The starting design is a 118-residue nanobody (VHH) that sits across a helix and the neighbouring strands of its target, the Ragulator complex protein LAMTOR5 homolog from Dictyostelia.

Target sequence: MDKQLADTFTQLSQQNGVVGYCCVDESGLCLKAHGNKQSSNAGFYKSLLDKSKFLTQSGEPANIVIETDTANIFIQQNDKITLSVSKLP

Starting nanobody: QGQLVESGGGLVQPGGSLRLSCADAGDNFILNPMAWYRQAPGKERELVANIHILGSTKYADFVKGRFTISRDNAKSTLYLQMNSLKPEDTAMYYCARGDFLGPGRRYWGQGTRVTVSA

Here is the predicted structure of the unmutated complex.
């Protein structure tokens, strides 16, 4: 785990309104999680991004935002690592 | 309006090198994906390279290993090292900042001009 990734998690923990995050590896393993349900949702976050590849012209995963009454969930995949961040609306 | 300031453009001969810089005066630099785009006269703006908040980079096919995108989080600065420049690299180069924790809005600098000619 390099310095860039560690710095990102530190900054996320300090971001106002962030109530959870989850980092998922290529195999679907939860590498790091913070917040309610984040570890148990790891497979869902990765599955959403994997399936989004069929919707893009490039075959790359889409960036996904899920807006709910209680949280906005930001999900991106980069270099086969999936990052989900849940933030209050 | 923009919090992104590009610099480092100029006139250079084919085969030469330039290093573009983009200073981001905004907060939370480390949490924003960043990119370089370019726009040649009469053409649409196109992606050159991007760098994700997790550190991974991607390059357009035309780069072919000649450019390197990087960021310095301590200085809140994005870079593009451009080597082996060709006349077709002549364009206005724009820094772009994504909004990972927002609705996907992209913010643009005003650009820096790169001209590659003898």
């Amino acid at each position: 785990m390099d310095k860039q990734l560690a710095d990102t998690f530190t900054q996320l923990s300090q971001q106002n309104g962030v109530v959870g995050y989850c980092c998922v590896d290529e195999s679907g393993l939860c590498l790091k999680a913070h917040g309610n349900k984040q570890s148990s949702n790891a497979g869902f976050y990765k599955s959403l991004l994997d399936k989004s590849k069929f919707l893009t012209q490039s075959g790359e995963p889409a960036n996904i935002v899920i807006e709910t009454d209680t949280a906005n969930i930001f999900i991106q995949q980069n270099d086969k690592i999936t990052l989900s961040v849940s933030k209050l609306p | 309006q923009g919090q992104l300031v590009e610099s480092g453009g100029g006139l250079v001969q084919p085969g030469g090198s330039l290093r573009l810089s983009c200073a981001d005066a905004g907060d939370n630099f480390i949490l924003n994906p960043m990119a370089w785009y370019r726009q040649a006269p009469g053409k649409e703006r196109e992606l050159v390279a991007n760098i994700h908040i997790l550190g991974s980079t991607k390059y357009a096919d035309f780069v072919k290993g000649r450019f390197t995108i990087s960021r310095d989080n301590a200085k809140s600065t994005l870079y593009l090292q451009m080597n082996s420049l060709k006349p077709e690299d002549t364009a206005m180069y724009y820094c772009a900042r994504g909004d990972f924790l927002g609705p996907g809005r992209r913010y643009w600098g005003q650009g820096t001009r790169v001209t590659v000619s003898a």

Residues are numbered sequentially along each chain, without an antibody scheme. All structures and binding effects here are computed predictions, not measurements.

In CDR1, the binder's N28, I30 and L31 lie along the target's helix and its end, from D7 to Q15. In CDR2, I53 and L54 reach between helix and strands, while H52 and S56 hydrogen-bond to target Q76 and N78, and K58 forms a salt bridge with target E60. From CDR3, F100 and L101 rest on the strands around target V85. Each variant is made from the best design so far, the incumbent, and compared with it.

Q: How does the R106L variant compare with the incumbent in affinity for the target?

A: It is predicted to match the incumbent closely. Neither arginine nor leucine at this CDR3 position keeps a contact with the target, which probably explains why removing the charge matters little. The starting design stays.

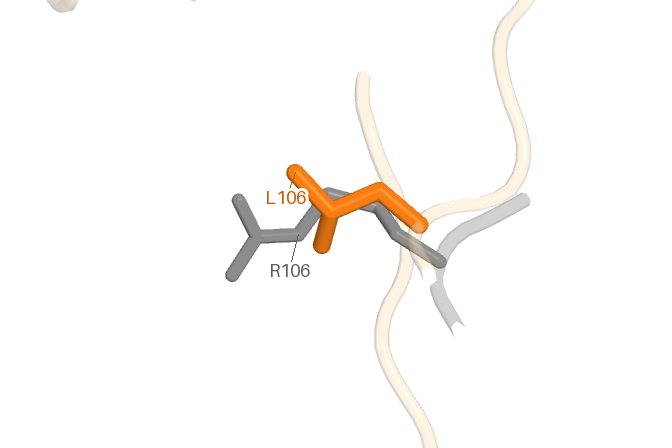
R106L, with the old side chain gray and the new one orange; target residues, blue in close-ups, are too distant to appear here. The close-ups each come from a single predicted structure, whose polar contacts are dashed; the text goes by what most predictions agree on, which may be fewer bonds.

Q: Following H52F, how well does the nanobody bind?

A: It is predicted to bind comparably, and the mutation is not kept. Phenylalanine gives up histidine's hydrogen bond to target Q76 but still lies against N78. Another flat ring may be an adequate substitute at this CDR2 site.

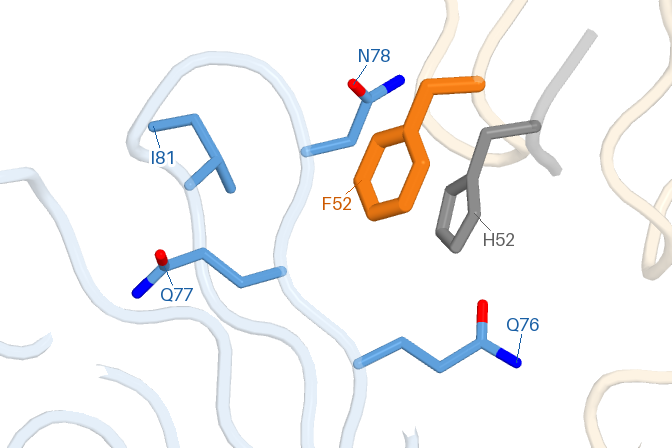
H52F beside target Q76, Q77, N78 and I81.

Q: What happens to binding in the G102D variant?

A: Predicted binding stays put. The CDR3 glycine only grazes target F74, and aspartate finds no lasting partner. The nanobody shifts, with its N28 trading a hydrogen bond to target Q11 for one to K87, to no net advantage. Glycine remains.

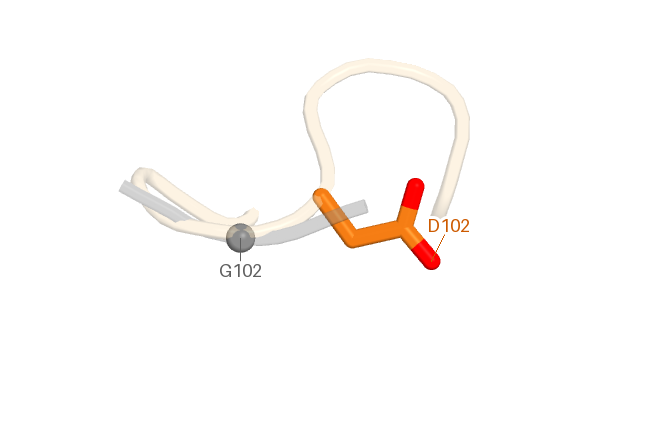
G102D, with the old binder laid onto the new pose and no target residue near enough to draw.

Q: Would you expect S56G to help the nanobody engage the target?

A: Yes, it is predicted to help. Serine hydrogen-bonds to target N78 and touches D79, whereas glycine bonds to N78 through its backbone. Binder L54 also gains contact with that asparagine. Glycine permits backbone angles that other residues resist, which may let CDR2 settle against the strand. S56G is carried forward.

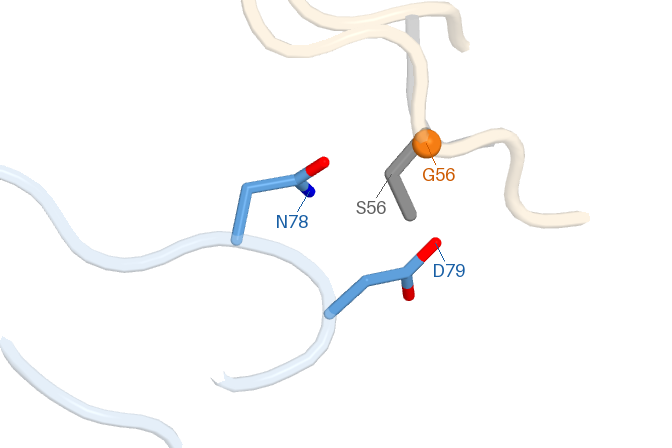
S56G next to target N78 and D79.

Q: Up, down or flat: how does I53Q affect binding?

A: Down, by prediction. In CDR2, isoleucine leans on target T8 while its backbone hydrogen-bonds to Q4 and T8. With glutamine, the nanobody cannot be placed reliably, so there are no new contacts to interpret. A flexible polar side chain may support this backbone less well. Isoleucine stays.

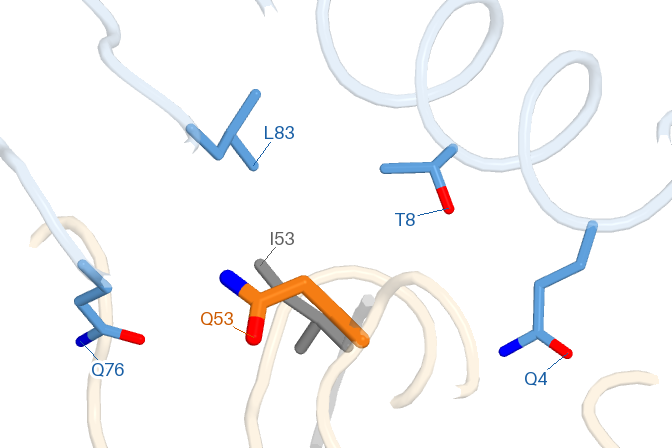
I53Q among target Q4, T8, Q76 and L83.

Q: Could G56A strengthen the hold on the target?

A: No, it is predicted to reduce binding. Glycine's backbone bonds to target N78, but the alanine variant yields no trustworthy arrangement of the complex. The added methyl group may restrict the turn in CDR2, though no contact demonstrates this. Glycine is retained.

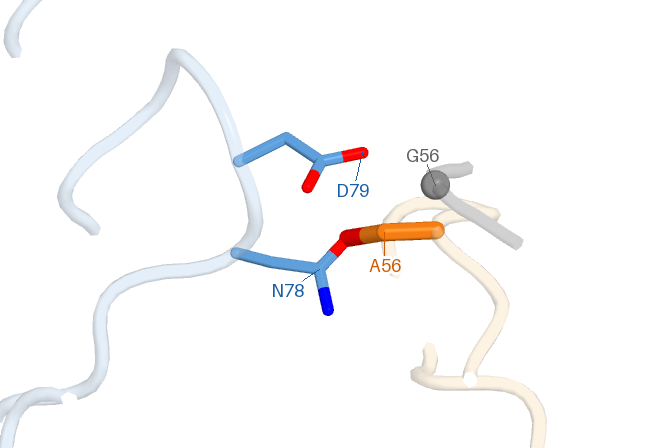
G56A near target N78 and D79.

Q: How does the variant with L54T and F100Q compare with the incumbent in affinity?

A: Its predicted affinity falls short. Threonine keeps leucine's contacts with target L5 and L83 but loses N78 and I81. Glutamine holds none of phenylalanine's contacts with target F74, Q76, L83 and V85, and the nanobody shifts. Both mutations put polar groups on a largely hydrophobic surface, so either could be responsible. Neither is kept.

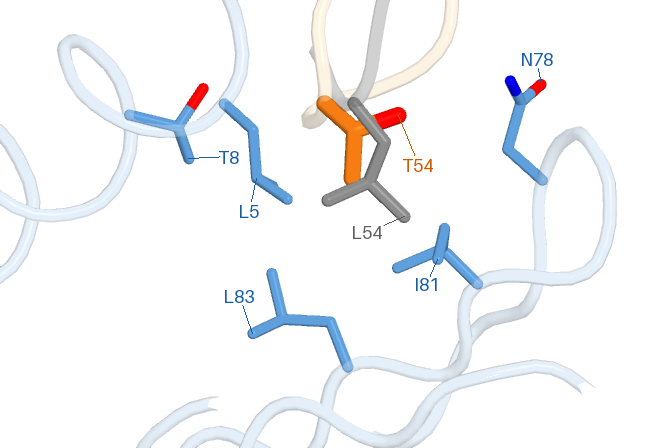
L54T with target L5, T8, N78, I81 and L83.

Q: Following I30V, how does binding compare with the incumbent's?

A: The variant is predicted to bind better. Valine preserves the contacts with target D7 and Q11 and adds a backbone hydrogen bond to Q4, while binder L31 now reaches target T8. Trimming one carbon may let CDR1 sit closer to the helix. I30V joins S56G in the incumbent.

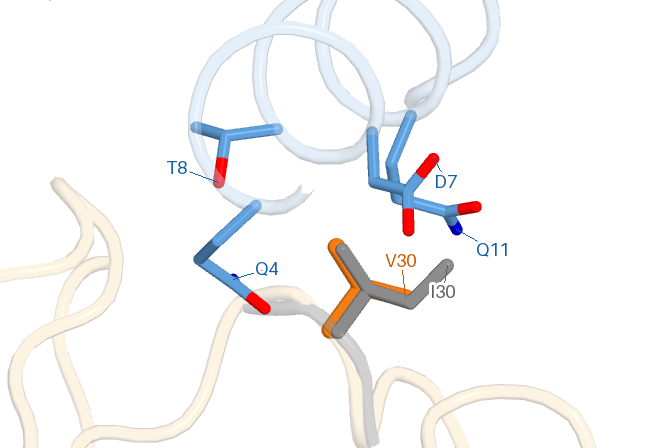
I30V alongside target Q4, D7, T8 and Q11.

Q: What happens to binding with L54F?

A: Predicted binding drops sharply. Phenylalanine still meets target L5, I81 and L83, and it gains T8 while losing N78. Two backbone hydrogen bonds disappear, from binder I53 to target Q4 and from binder G56 to target N78. The ring may fit only by displacing the rest of CDR2. The incumbent stands.

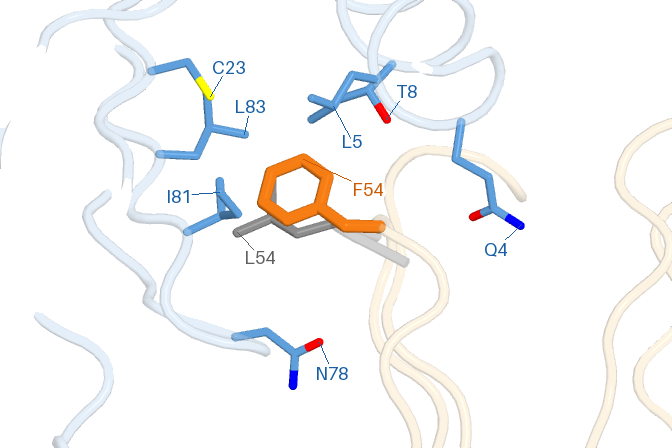
L54F surrounded by target L5, T8, N78, I81 and L83.

Q: Would you expect L31W to help engagement?

A: No, it is expected to hinder engagement severely. Leucine fits against T8, Q11 and L12 on the target's helix, and with tryptophan no dependable binding position emerges. The rigid indole is plausibly too bulky for this spot, and the mutation is dropped.

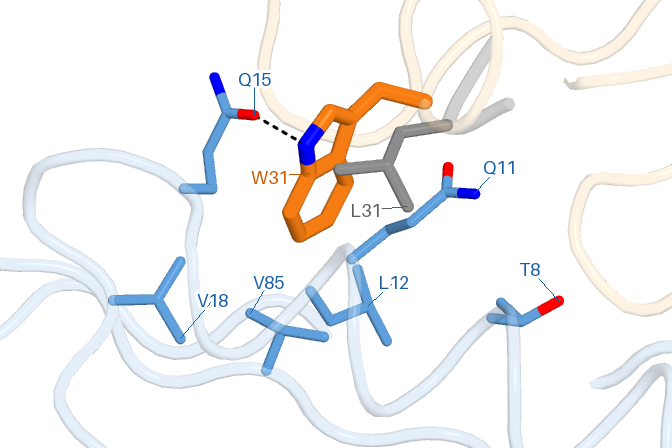
L31W with target T8, Q11, L12, Q15, V18 and V85.

Q: Does L101Y send binding up, send it down or leave it flat?

A: Far down, in the prediction. Leucine in CDR3 nestles among target Q15, F74 and V85. Tyrosine instead meets target V65, with the nanobody docked differently. The original site may not accommodate a long ring tipped with a hydroxyl. Leucine stays.

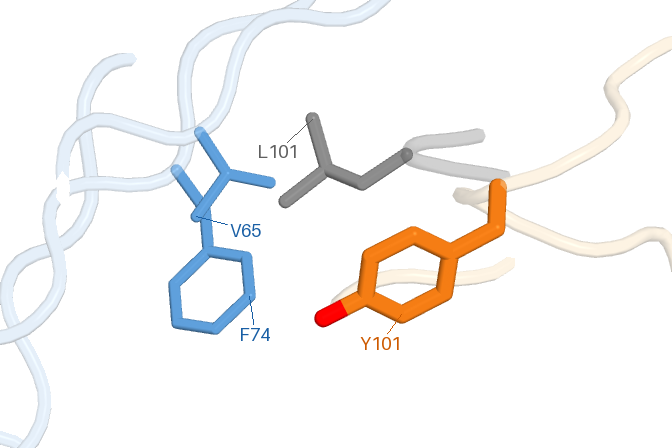
L101Y near target V65 and F74, with the old binder laid onto the new pose.

Q: Could H52G boost binding?

A: No, modelled binding weakens. Histidine hydrogen-bonds to target Q76 and lies against Q76 and N78, while glycine only brushes Q4 and N78. Binder L54 and G55 gain backbone bonds to target N78, but these apparently cannot make up for the missing ring. The incumbent is unchanged.

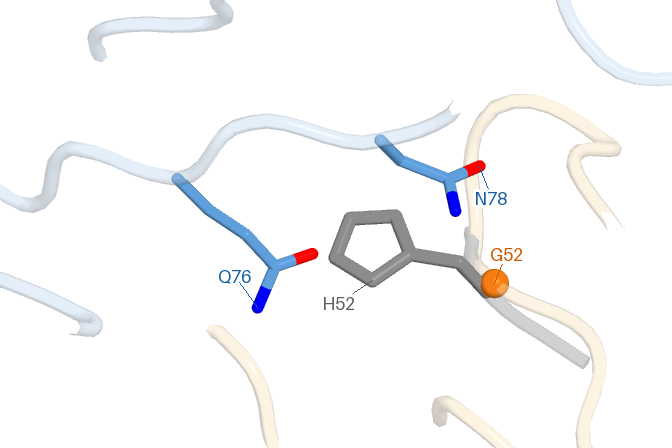
H52G beside target Q76 and N78.

Q: How does the affinity of the H52Q variant compare with the incumbent's?

A: It is predicted to fall far short. Glutamine touches target N78 but, although polar, does not reproduce the hydrogen bond to Q76. Phenylalanine also loses that bond and is tolerated in the starting design, so ring shape may matter more. The contacts do not explain why the penalty exceeds glycine's. Histidine remains.

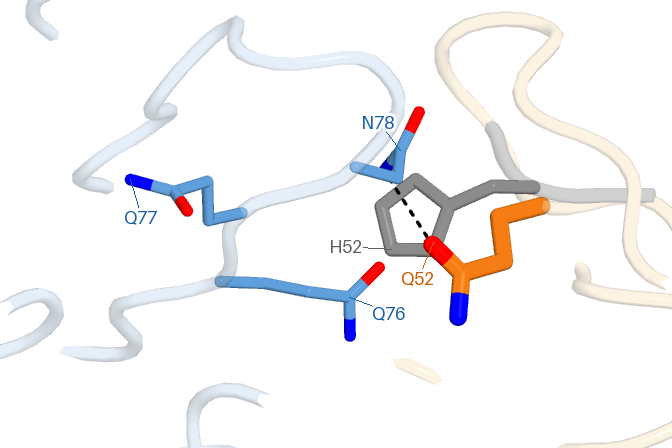
H52Q beside target Q76, Q77 and N78.

Q: Following L31T, how well does the nanobody bind?

A: Much worse, according to the prediction. Threonine keeps target Q11 and L12 and hydrogen-bonds to Q15, but no longer reaches T8. Binder N28 and L101 both lose their contacts with target Q15. A short polar side chain seems to cover the helix poorly, and its new bond may come at its neighbours' expense. It is not kept.

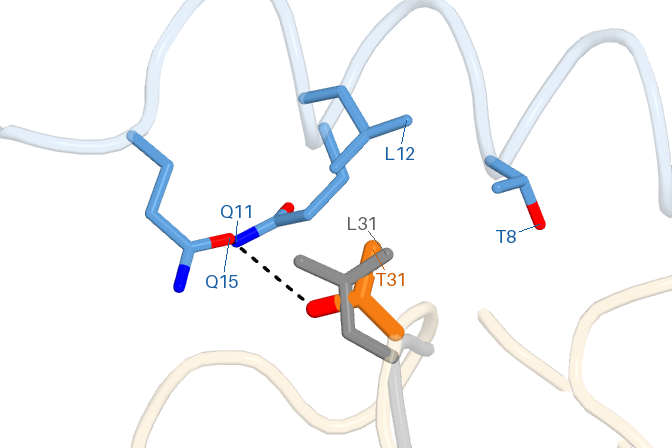
L31T against target T8, Q11, L12 and Q15.

Q: What happens to binding when G56L and L101F are combined?

A: It is predicted to stay level. Leucine replaces glycine's backbone bond with side-chain contacts to target N78, D79 and I81. Phenylalanine keeps target Q15, F74 and V85 and adds K87. Both mutations could be neutral, or one could offset the other. The broader contact brings no clear gain, and the incumbent stays.

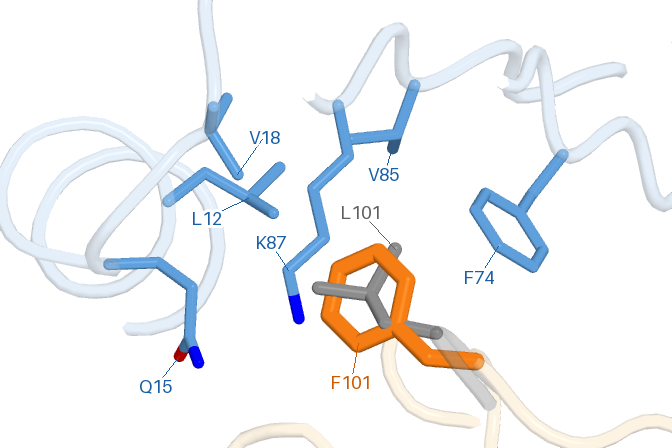
L101F among target L12, Q15, V18, F74, V85 and K87.

Q: Would you expect I53Y together with L101I to help engagement?

A: No, the pair is predicted to hinder it greatly. Tyrosine keeps the backbone bond to target T8, loses the one to Q4, and reaches over to bond with the backbone of Q76 and I81. Binder H52 switches its hydrogen bond from target Q76 to D79. Isoleucine at 101 holds target F74 and V85 but loses Q15. Crowding in CDR2 is a possible cause, though the two effects cannot be separated. Both mutations are dropped.

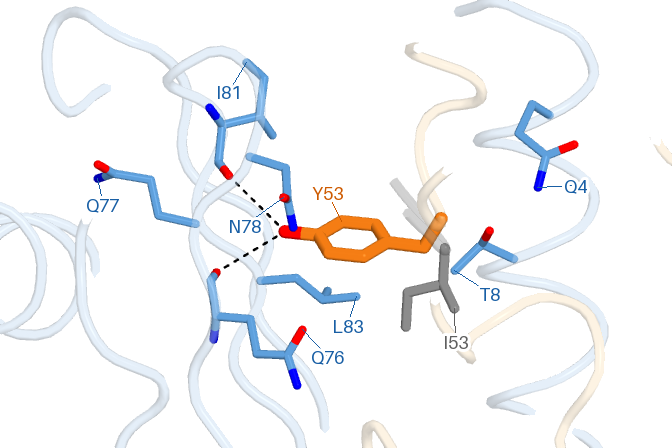
I53Y with target Q4, T8, Q76, N78, I81 and L83.

Q: Up, down or flat: how do L31M and L54W together affect binding?

A: Up, by prediction. Methionine keeps target Q11 and L12 and exchanges T8 for Q15. Tryptophan retains target L5, N78, I81 and L83, adds T8, and hydrogen-bonds to the backbone of N78. Binder N50 and T57 also gain bonds to target N78, although some helix contacts are lost.

The indole offers a hydrogen-bond donor that phenylalanine lacks, which may help explain the contrast with L54F. Still, the gain belongs to the pair, and both mutations enter the incumbent.

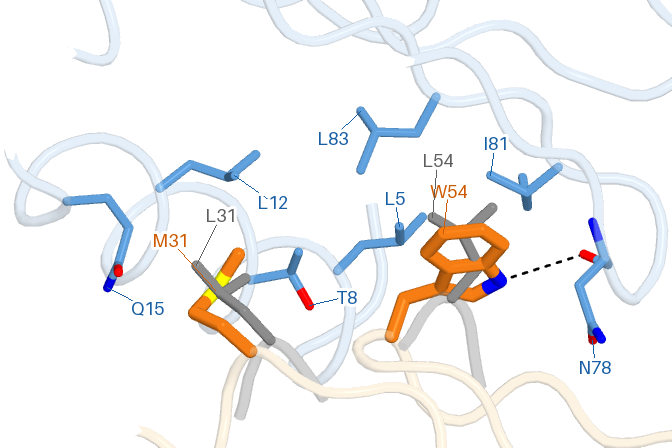
L54W and L31M with target L5, T8, L12, Q15, N78, I81 and L83.

Q: Could M31L, which restores leucine while keeping W54, boost binding?

A: No, predicted binding falls steeply. Both side chains touch target Q11, L12 and Q15, so the contacts do not explain the loss. The variant does show that methionine matters when W54 is present, perhaps because its unbranched chain adapts better to the helix. Methionine stays.

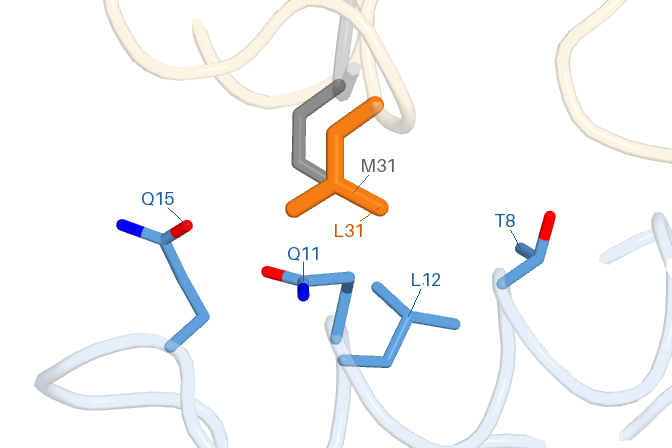
M31L against target T8, Q11, L12 and Q15.

Q: How does the L101D variant compare with the incumbent in affinity?

A: Its predicted affinity is far lower. Leucine covers target F74 and V85, whereas the aspartate variant has no convincing docked position. Burying a charge against these hydrophobic residues would probably be costly. Leucine is retained.

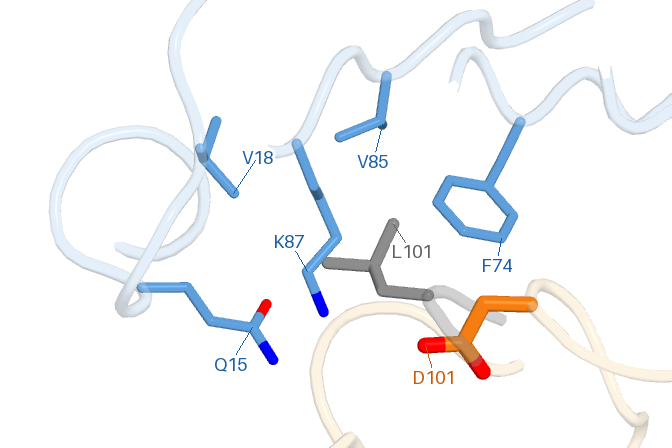
L101D near target Q15, V18, F74, V85 and K87.

The best design overall carries I30V, L31M, L54W and S56G. It is predicted to bind far better than the start, and its interface is modelled with confidence.

Final nanobody: QGQLVESGGGLVQPGGSLRLSCADAGDNFVMNPMAWYRQAPGKERELVANIHIWGGTKYADFVKGRFTISRDNAKSTLYLQMNSLKPEDTAMYYCARGDFLGPGRRYWGQGTRVTVSA

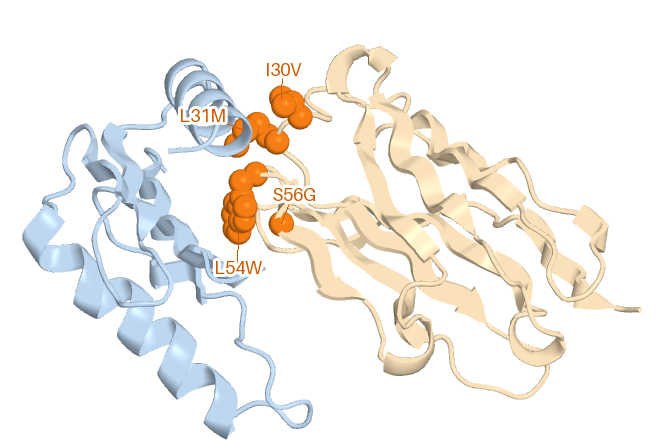
The whole final complex, with the target pale blue, the binder pale orange and the side chains that differ from the start as orange spheres.

The predictions favor a binder that covers this target's hydrophobic helix and strand surface and hydrogen-bonds to its polar edge. Along the helix, they prefer a compact valine at binder position 30 and a medium-sized nonpolar residue at 31. The best combination pairs M31 with W54, which spans target L5, I81 and L83 and bonds to the backbone of N78. Elsewhere in CDR2, they favor a ring at 52, isoleucine at 53 against target T8, and glycine over serine or alanine at 56, with K58 paired to target E60. In CDR3, they favor hydrophobic side chains such as F100 and L101 over target F74 and V85.

They disfavor tryptophan or threonine at binder position 31, glycine or glutamine at 52, glutamine at 53, phenylalanine at 54, and tyrosine or aspartate at 101. They also favor judging positions together, since leucine at 31 serves alongside L54 but fares poorly alongside W54.